Binder design against Rodentibacter prephenate dehydratase

Target sequence, possibly one domain of the enzyme: MIITTLGDNAYPSTCSYLAAQKQYLGEKIILLDSFEACLESLKIGNSDISIIPAAYPKLNSIIMDDNFEINNTFIHKIPDLVLSCKYNENEFSCLYYHIATQILLKKISKSYKNKQLVNSNTEAALKVKSSSSYDLCITNRFCAEQQSLIILQILRKELKMPFLCFSKKEKK

Starting minibinder, 63 residues: NETPKEQFRKLMAKAKNYPEALAFYEDFKARFEKETGISLADYFSKEEKDEMADLILAGLYKQ

Structure prediction before any mutation:
């Protein structure tokens, strides 16, 4: 079975790819530049299923298109982004964060003297875990839990994202 | 002898990061399917595949 969704085959880490991998492990998953390209692959017979998140703005036009049918739906959880520390204090020295979480800094309820960019959520959590000072990080819930960090605040809640599995509609 | 799932768990434990976990998974899948003649998708139960997928994703937390 051949599955398509949005992504980059060189860097297969999109939410849609991770959802497809979780749902269809062991199947062939091809990542394309757009959901429209995924749907075209169904039309021409190059794939069997296209996986599209419910949040896709053009989803209604796909559902109403006579060329396609929904064969399955599933929910994939996108984890919380959290503020974490090793020891709960009133004041902190450094906040470690990845650039992709920068918009969340305005939500932080704890004070800190400095901030420093890191290359990943994993690095952010490791920096706090290994620190000899009182530091903060923005990371995901999995990273915080793996390092046994205290979760001080949920900065972006876990999302349950429905995904729709489209196939080419068979002619009568 | 080790089961294919035990072999997979040991393999994923060696992965240092997510790119390596993906590479190890793809290599495991290719070798498994060549040796058994059965697709990975058909051989493992849904529950087993869920666990295997979680092991691959654990590589995201090692970067």
């Amino acid at each position: 079975m051949i599955i398509t969704t949005l992504g980059d085959n060189a860097y297969p880490s999109t939410c849609s790819y991770l959802a497809a991998q979780k749902q269809y492990l062991g199947e062939k998953i091809i990542l394309l530049d757009s959901f429209e390209a995924c749907l075209e692959s169904l039309k021409i017979g190059n794939s069997d299923i296209s996986i599209i998140p419910a949040a896709y703005p053009k989803l209604n036009s796909i559902i109403m298109d006579d060329n396609f049918e929904i064969n399955n739906t599933f929910i994939h959880k996108i984890p919380d982004l959290v503020l974490s520390c090793k020891y709960n204090e009133n004041e902190f020295s450094c906040l470690y964060y990845h650039i992709a979480t920068q918009i969340l800094l305005k939500k932080i309820s704890k004070s800190y003297k400095n901030k420093q960019l890191v290359n990943s959520n994993t690095e952010a959590a490791l920096k706090v875990k290994s620190s000899s000072s009182y530091d903060l990080c923005i990371t995901n819930r999995f990273c915080a839990e793996q390092q046994s960090l205290i979760i001080l605040q949920i900065l972006r809640k876990e999302l349950k994202m429905p995904f729709l599995c489209f196939s080419k509609k068979e002619k009568k | 002898n080790e089961t294919p799932k035990e072999q997979f768990r040991k393999l994923m434990a060696k992965a240092k990061n997510y790119p390596e976990a993906l590479a190890f998974y793809e290599d495991f899948k290719a070798r498994f399917e060549k040796e058994t003649g059965i697709s990975l998708a058909d051989y493992f139960s849904k529950e087993e595949k869920d666990e295997m997928a979680d092991l691959i994703l654990a590589g995201l937390y090692k970067q």

The site centres on a target helix carrying Leu18, Gln21, Lys22 and Gln23, and the following loop of Leu25, Gly26 and Glu27. The binder meets it with helices 2 and 3 and the loop between them. Several binder side chains surround target Leu25, binder Asp54 forms a salt bridge with target Lys22, and the end of helix 3 reaches target Thr122 and Phe142.

All structures and binding changes here are computed predictions, not measurements. Each candidate carries one binder mutation and is compared with the working design, the best so far. Residues belong to the binder unless marked as the target's.

1. Lys62→Ser, in the C-terminal tail, ranks worse. Lysine only grazes target Thr122, yet with serine the binder cannot be placed reliably. So slight a contact does not explain the loss.

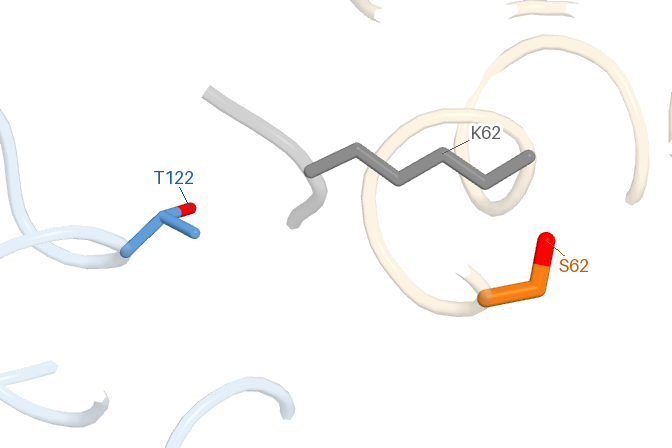
Lys62→Ser near target Thr122, with the variant laid onto the earlier pose, the old side chain gray, the new one orange and the target blue. Only one of the repeated predictions is pictured each time, with dashes for its possible hydrogen bonds; some don't hold up in repeat predictions, and the text doesn't count them.

2. Met52→Val, in helix 3, sends computed binding down. Methionine lies against target Leu25. Valine is shorter and β-branched, and may suit this helix less well, but the modelled complex is too uncertain to show what it touches.

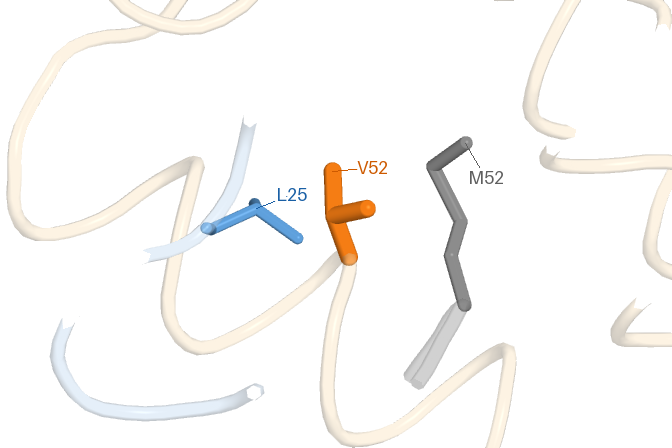
Met52→Val beside target Leu25.

3. Lys29→Trp, in helix 2, ranks about the same and is not kept. Lysine rests on target Gly26, while the indole spreads over target Gly26, Glu27 and Lys28. Leu40 meanwhile loses contact with target Leu25, which may cancel any benefit of the wider coverage.

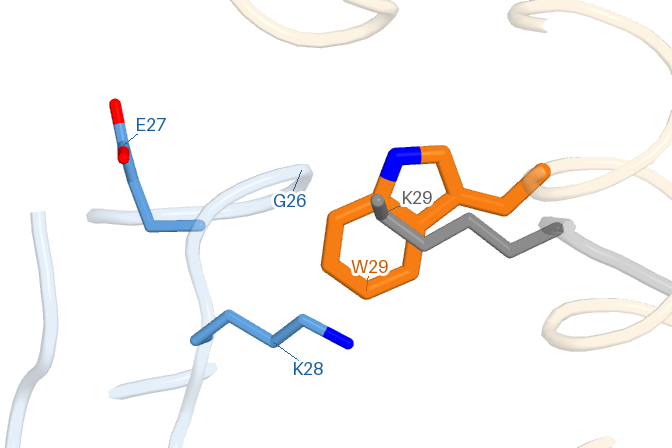
Lys29→Trp with target Gly26, Glu27 and Lys28.

4. Lys62→Gln leaves computed binding about level, and lysine stays. The pose shifts, and glutamine meets target Ser120 where lysine brushed target Thr122. Leu57 gains contact with target Lys22 as Tyr61 leaves target Phe142, apparently an even trade.

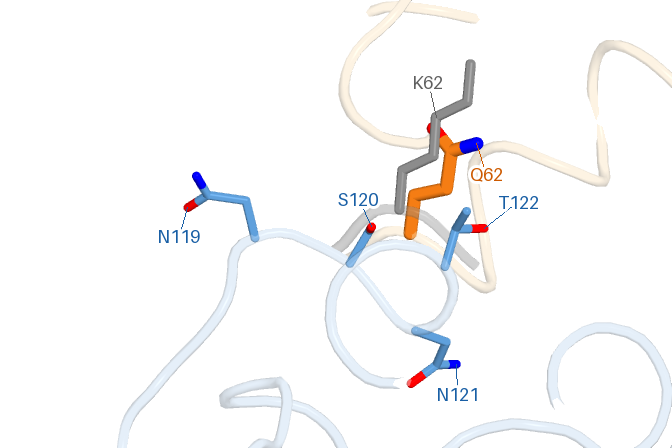
Lys62→Gln with target Asn119 through Thr122, the old binder laid onto the new pose.

5. Leu40→Phe, in the loop between helices 2 and 3, ranks better and becomes the working design. Both side chains sit against target Leu25 and Gly26, but Ile56 now also reaches target Leu25. The broad, rigid ring probably completes a snugger hydrophobic pocket around that leucine.

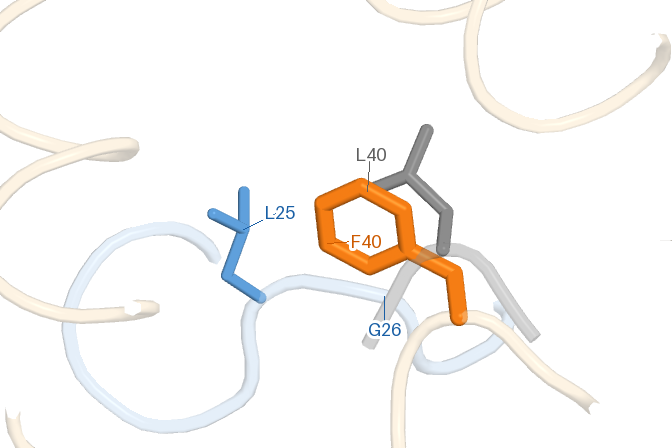
Leu40→Phe beside target Leu25 and Gly26.

6. With Ala41→Asn, in the same loop, computed binding goes down. Alanine touches target Gly26 and Glu27. Asparagine keeps only the glycine contact, adding a hydrogen bond to its backbone, while Leu57 gains target Lys22. The new bond may not repay the lost contact and the cost of taking an amide out of water.

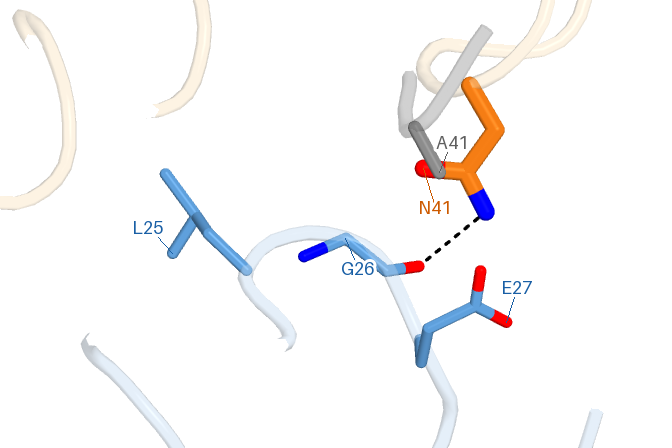
Ala41→Asn with target Leu25, Gly26 and Glu27.

7. Leu60→Met, late in helix 3, makes no real difference to the ranking and is set aside. Leucine leans on target Phe142 in the working design, and methionine does likewise, suggesting that either hydrophobic chain can cover the ring.

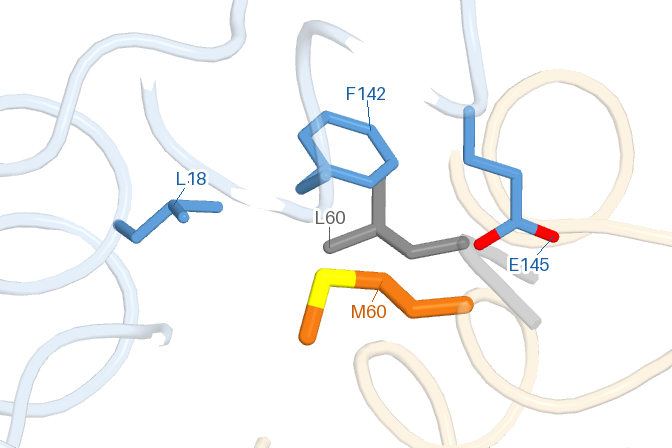
Leu60→Met with target Leu18, Phe142 and Glu145.

8. Leu22→Asn, in helix 2, sends computed binding up and is carried forward. Leucine only skims target Pro12, Tyr17 and Gln21, whereas asparagine hydrogen-bonds to that glutamine. Leu57 also gains contact with target Lys22. The likely benefit is that an underused hydrophobic group gives way to an amide with a matching partner.

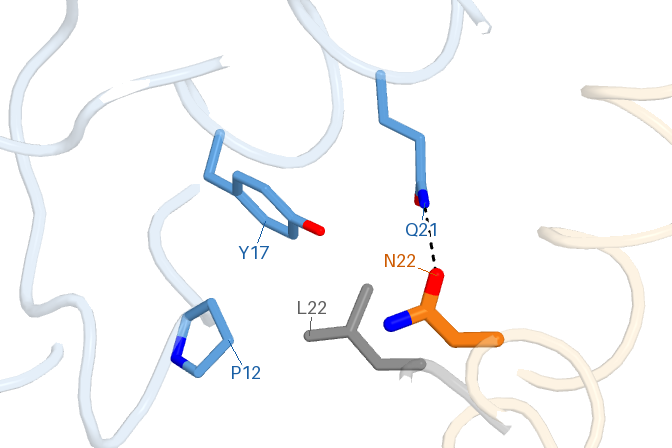
Leu22→Asn with target Pro12, Tyr17 and Gln21.

9. Leu57→Val, in helix 3, ranks worse. Leucine lies along target Lys22, while valine manages only a glancing contact with target Gln21. Tyr18 loses its packing against target Leu18 and Phe142, although Tyr61 picks up the latter. Valine seems too short to fill this space.

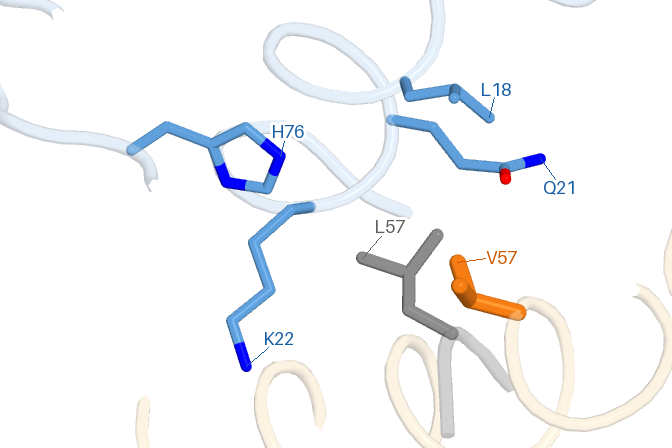
Leu57→Val with target Leu18, Gln21, Lys22 and His76.

10. Lys46→Phe, early in helix 3, lowers computed binding. Lysine donates a hydrogen bond to the backbone of target Gln23, which phenylalanine cannot do, and the ring hardly reaches that residue. A new salt bridge between Asp50 and target Lys22 apparently fails to compensate.

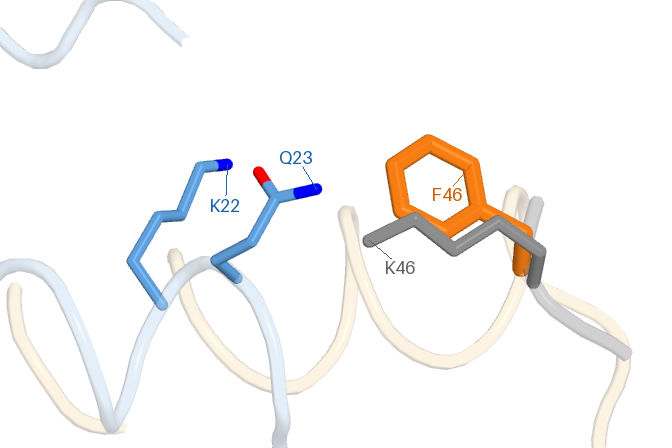
Lys46→Phe beside target Lys22 and Gln23.

11. The Leu57→Tyr candidate ranks worse. Tyrosine keeps leucine's contact with target Lys22 and adds packing against target Leu18 and Gln21, hydrogen-bonding to the former's backbone and to the latter. Elsewhere, hydrogen bonds disappear between Lys29 and the target Gly26 backbone and between the Asp50 backbone and target Lys22, and Ala53 leaves target Leu25. The larger ring may win its own contacts by prying others apart.

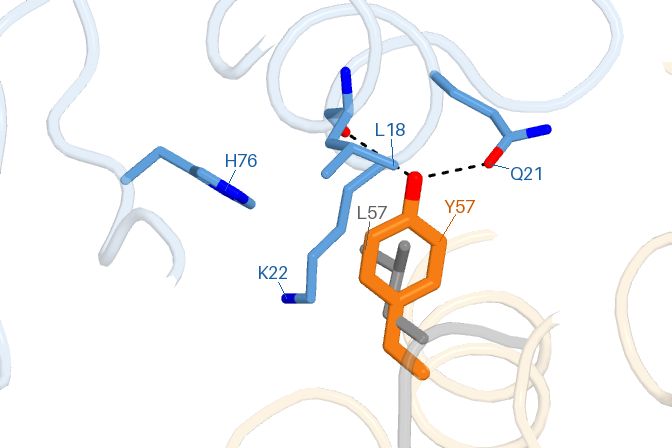
Leu57→Tyr with target Leu18, Gln21, Lys22 and His76.

12. With Pro19→Asn, in helix 2, computed binding goes up, and the mutation joins Phe40 and Asn22 in the working design. Proline makes only faint contact with target Phe142. Asparagine hydrogen-bonds to target Gln146, and Leu57 gains contact with target Leu18. This further pairing of amides plausibly secures helix 2 at the edge of the site.

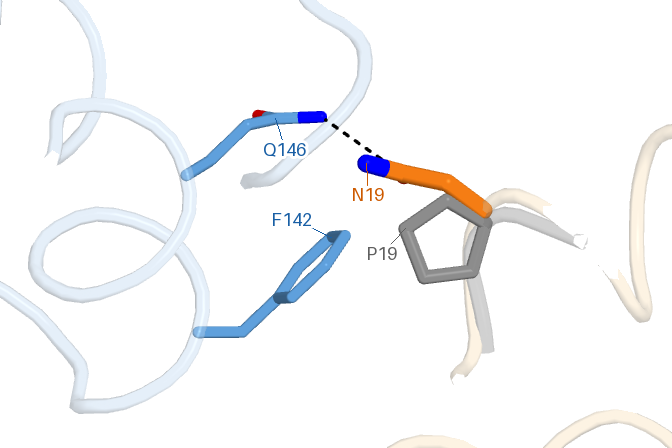
Pro19→Asn beside target Phe142 and Gln146.

13. Lys49→Trp, in helix 3, ranks far worse. Lysine rests against target Leu25, presumably through its slender hydrocarbon stem. An indole may be too bulky there, but no dependable binding arrangement emerges to confirm it.

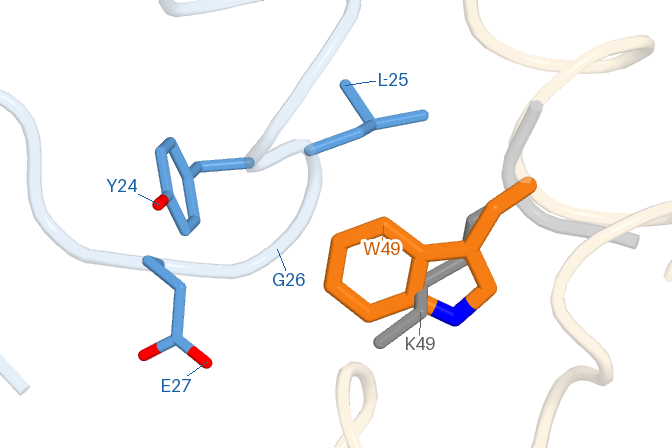
Lys49→Trp with target Tyr24 through Glu27.

14. Phe40→Met brings computed binding down sharply. Phenylalanine covers target Leu25 and Gly26, and methionine only the glycine. Ile56 also loses target Leu25, and Lys46 its bond to target Gln23. In return Met52 meets target Leu25 and Asn22 bonds to target Tyr17. Since phenylalanine outranks both leucine and methionine, its shape probably matters beyond hydrophobicity alone.

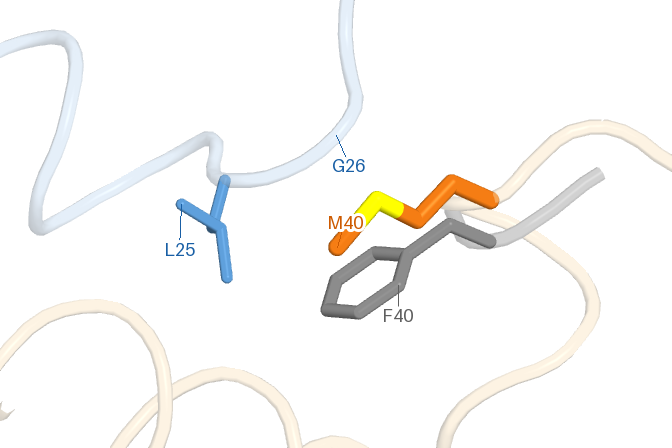
Phe40→Met beside target Leu25 and Gly26.

15. Met52→Val, now made in the current working design, ranks far worse. Valine sits more fully against target Leu25 than methionine, which here just grazes it. However, Phe40 loses that leucine, and the hydrogen bonds from Asn19 to target Gln146 and from Lys46 to target Gln23 vanish. Both valine results suggest that methionine helps hold the binder's interface in shape.

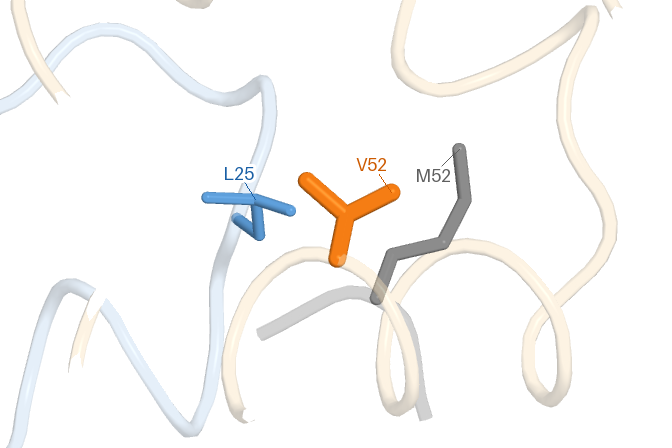
Met52→Val with target Leu25.

16. With Leu57→Ser, computed binding drops steeply. Leucine spans target Leu18 and Lys22, but serine finds no lasting partner, and the Asp50 backbone loses its bond to target Lys22. A small polar group likely leaves this hydrophobic patch uncovered.

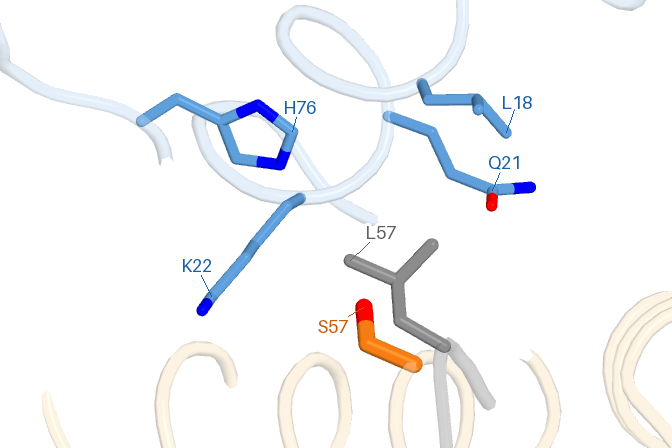
Leu57→Ser with target Leu18, Gln21, Lys22 and His76.

The best design is candidate 12, combining Leu40→Phe, Leu22→Asn and Pro19→Asn. It ranks far better than the start, and its interface is predicted with confidence.

Final sequence: NETPKEQFRKLMAKAKNYNEANAFYEDFKARFEKETGISFADYFSKEEKDEMADLILAGLYKQ

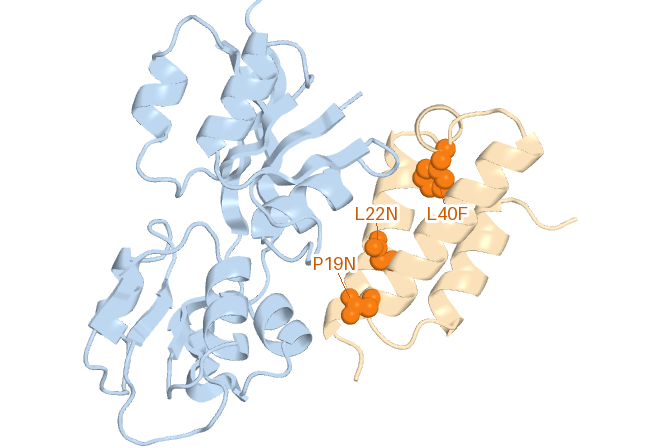
The final complex, with the target pale blue, the binder pale orange, and the changed side chains Asn19, Asn22 and Phe40 as orange spheres.

The predictions favor a close-fitting pocket around target Leu25, formed by Tyr25, Phe40, Lys49, Ala53 and Ile56, with an aromatic ring the best option tried at position 40. Over target Leu18 and Lys22 they favor a medium-sized hydrophobic side chain at 57, where leucine beats valine, serine and tyrosine. Position 60 accepts leucine or methionine against target Phe142.

Around this core they favor polar side chains with partners: asparagines at 19 and 22 for target Gln146 and Gln21, and lysine at 46 for the target Gln23 backbone. Tyr18, Tyr25 and the Asp54 salt bridge also take part in the final interface, though no mutation tests them.

The predictions argue against valine at 52, phenylalanine at 46, tryptophan at 49 and asparagine in place of the small Ala41. Serine at 62 also costs rank, while glutamine there and tryptophan at 29 bring no gain. Extra contacts at a mutated residue are a poor guide to computed binding when established contacts are lost elsewhere.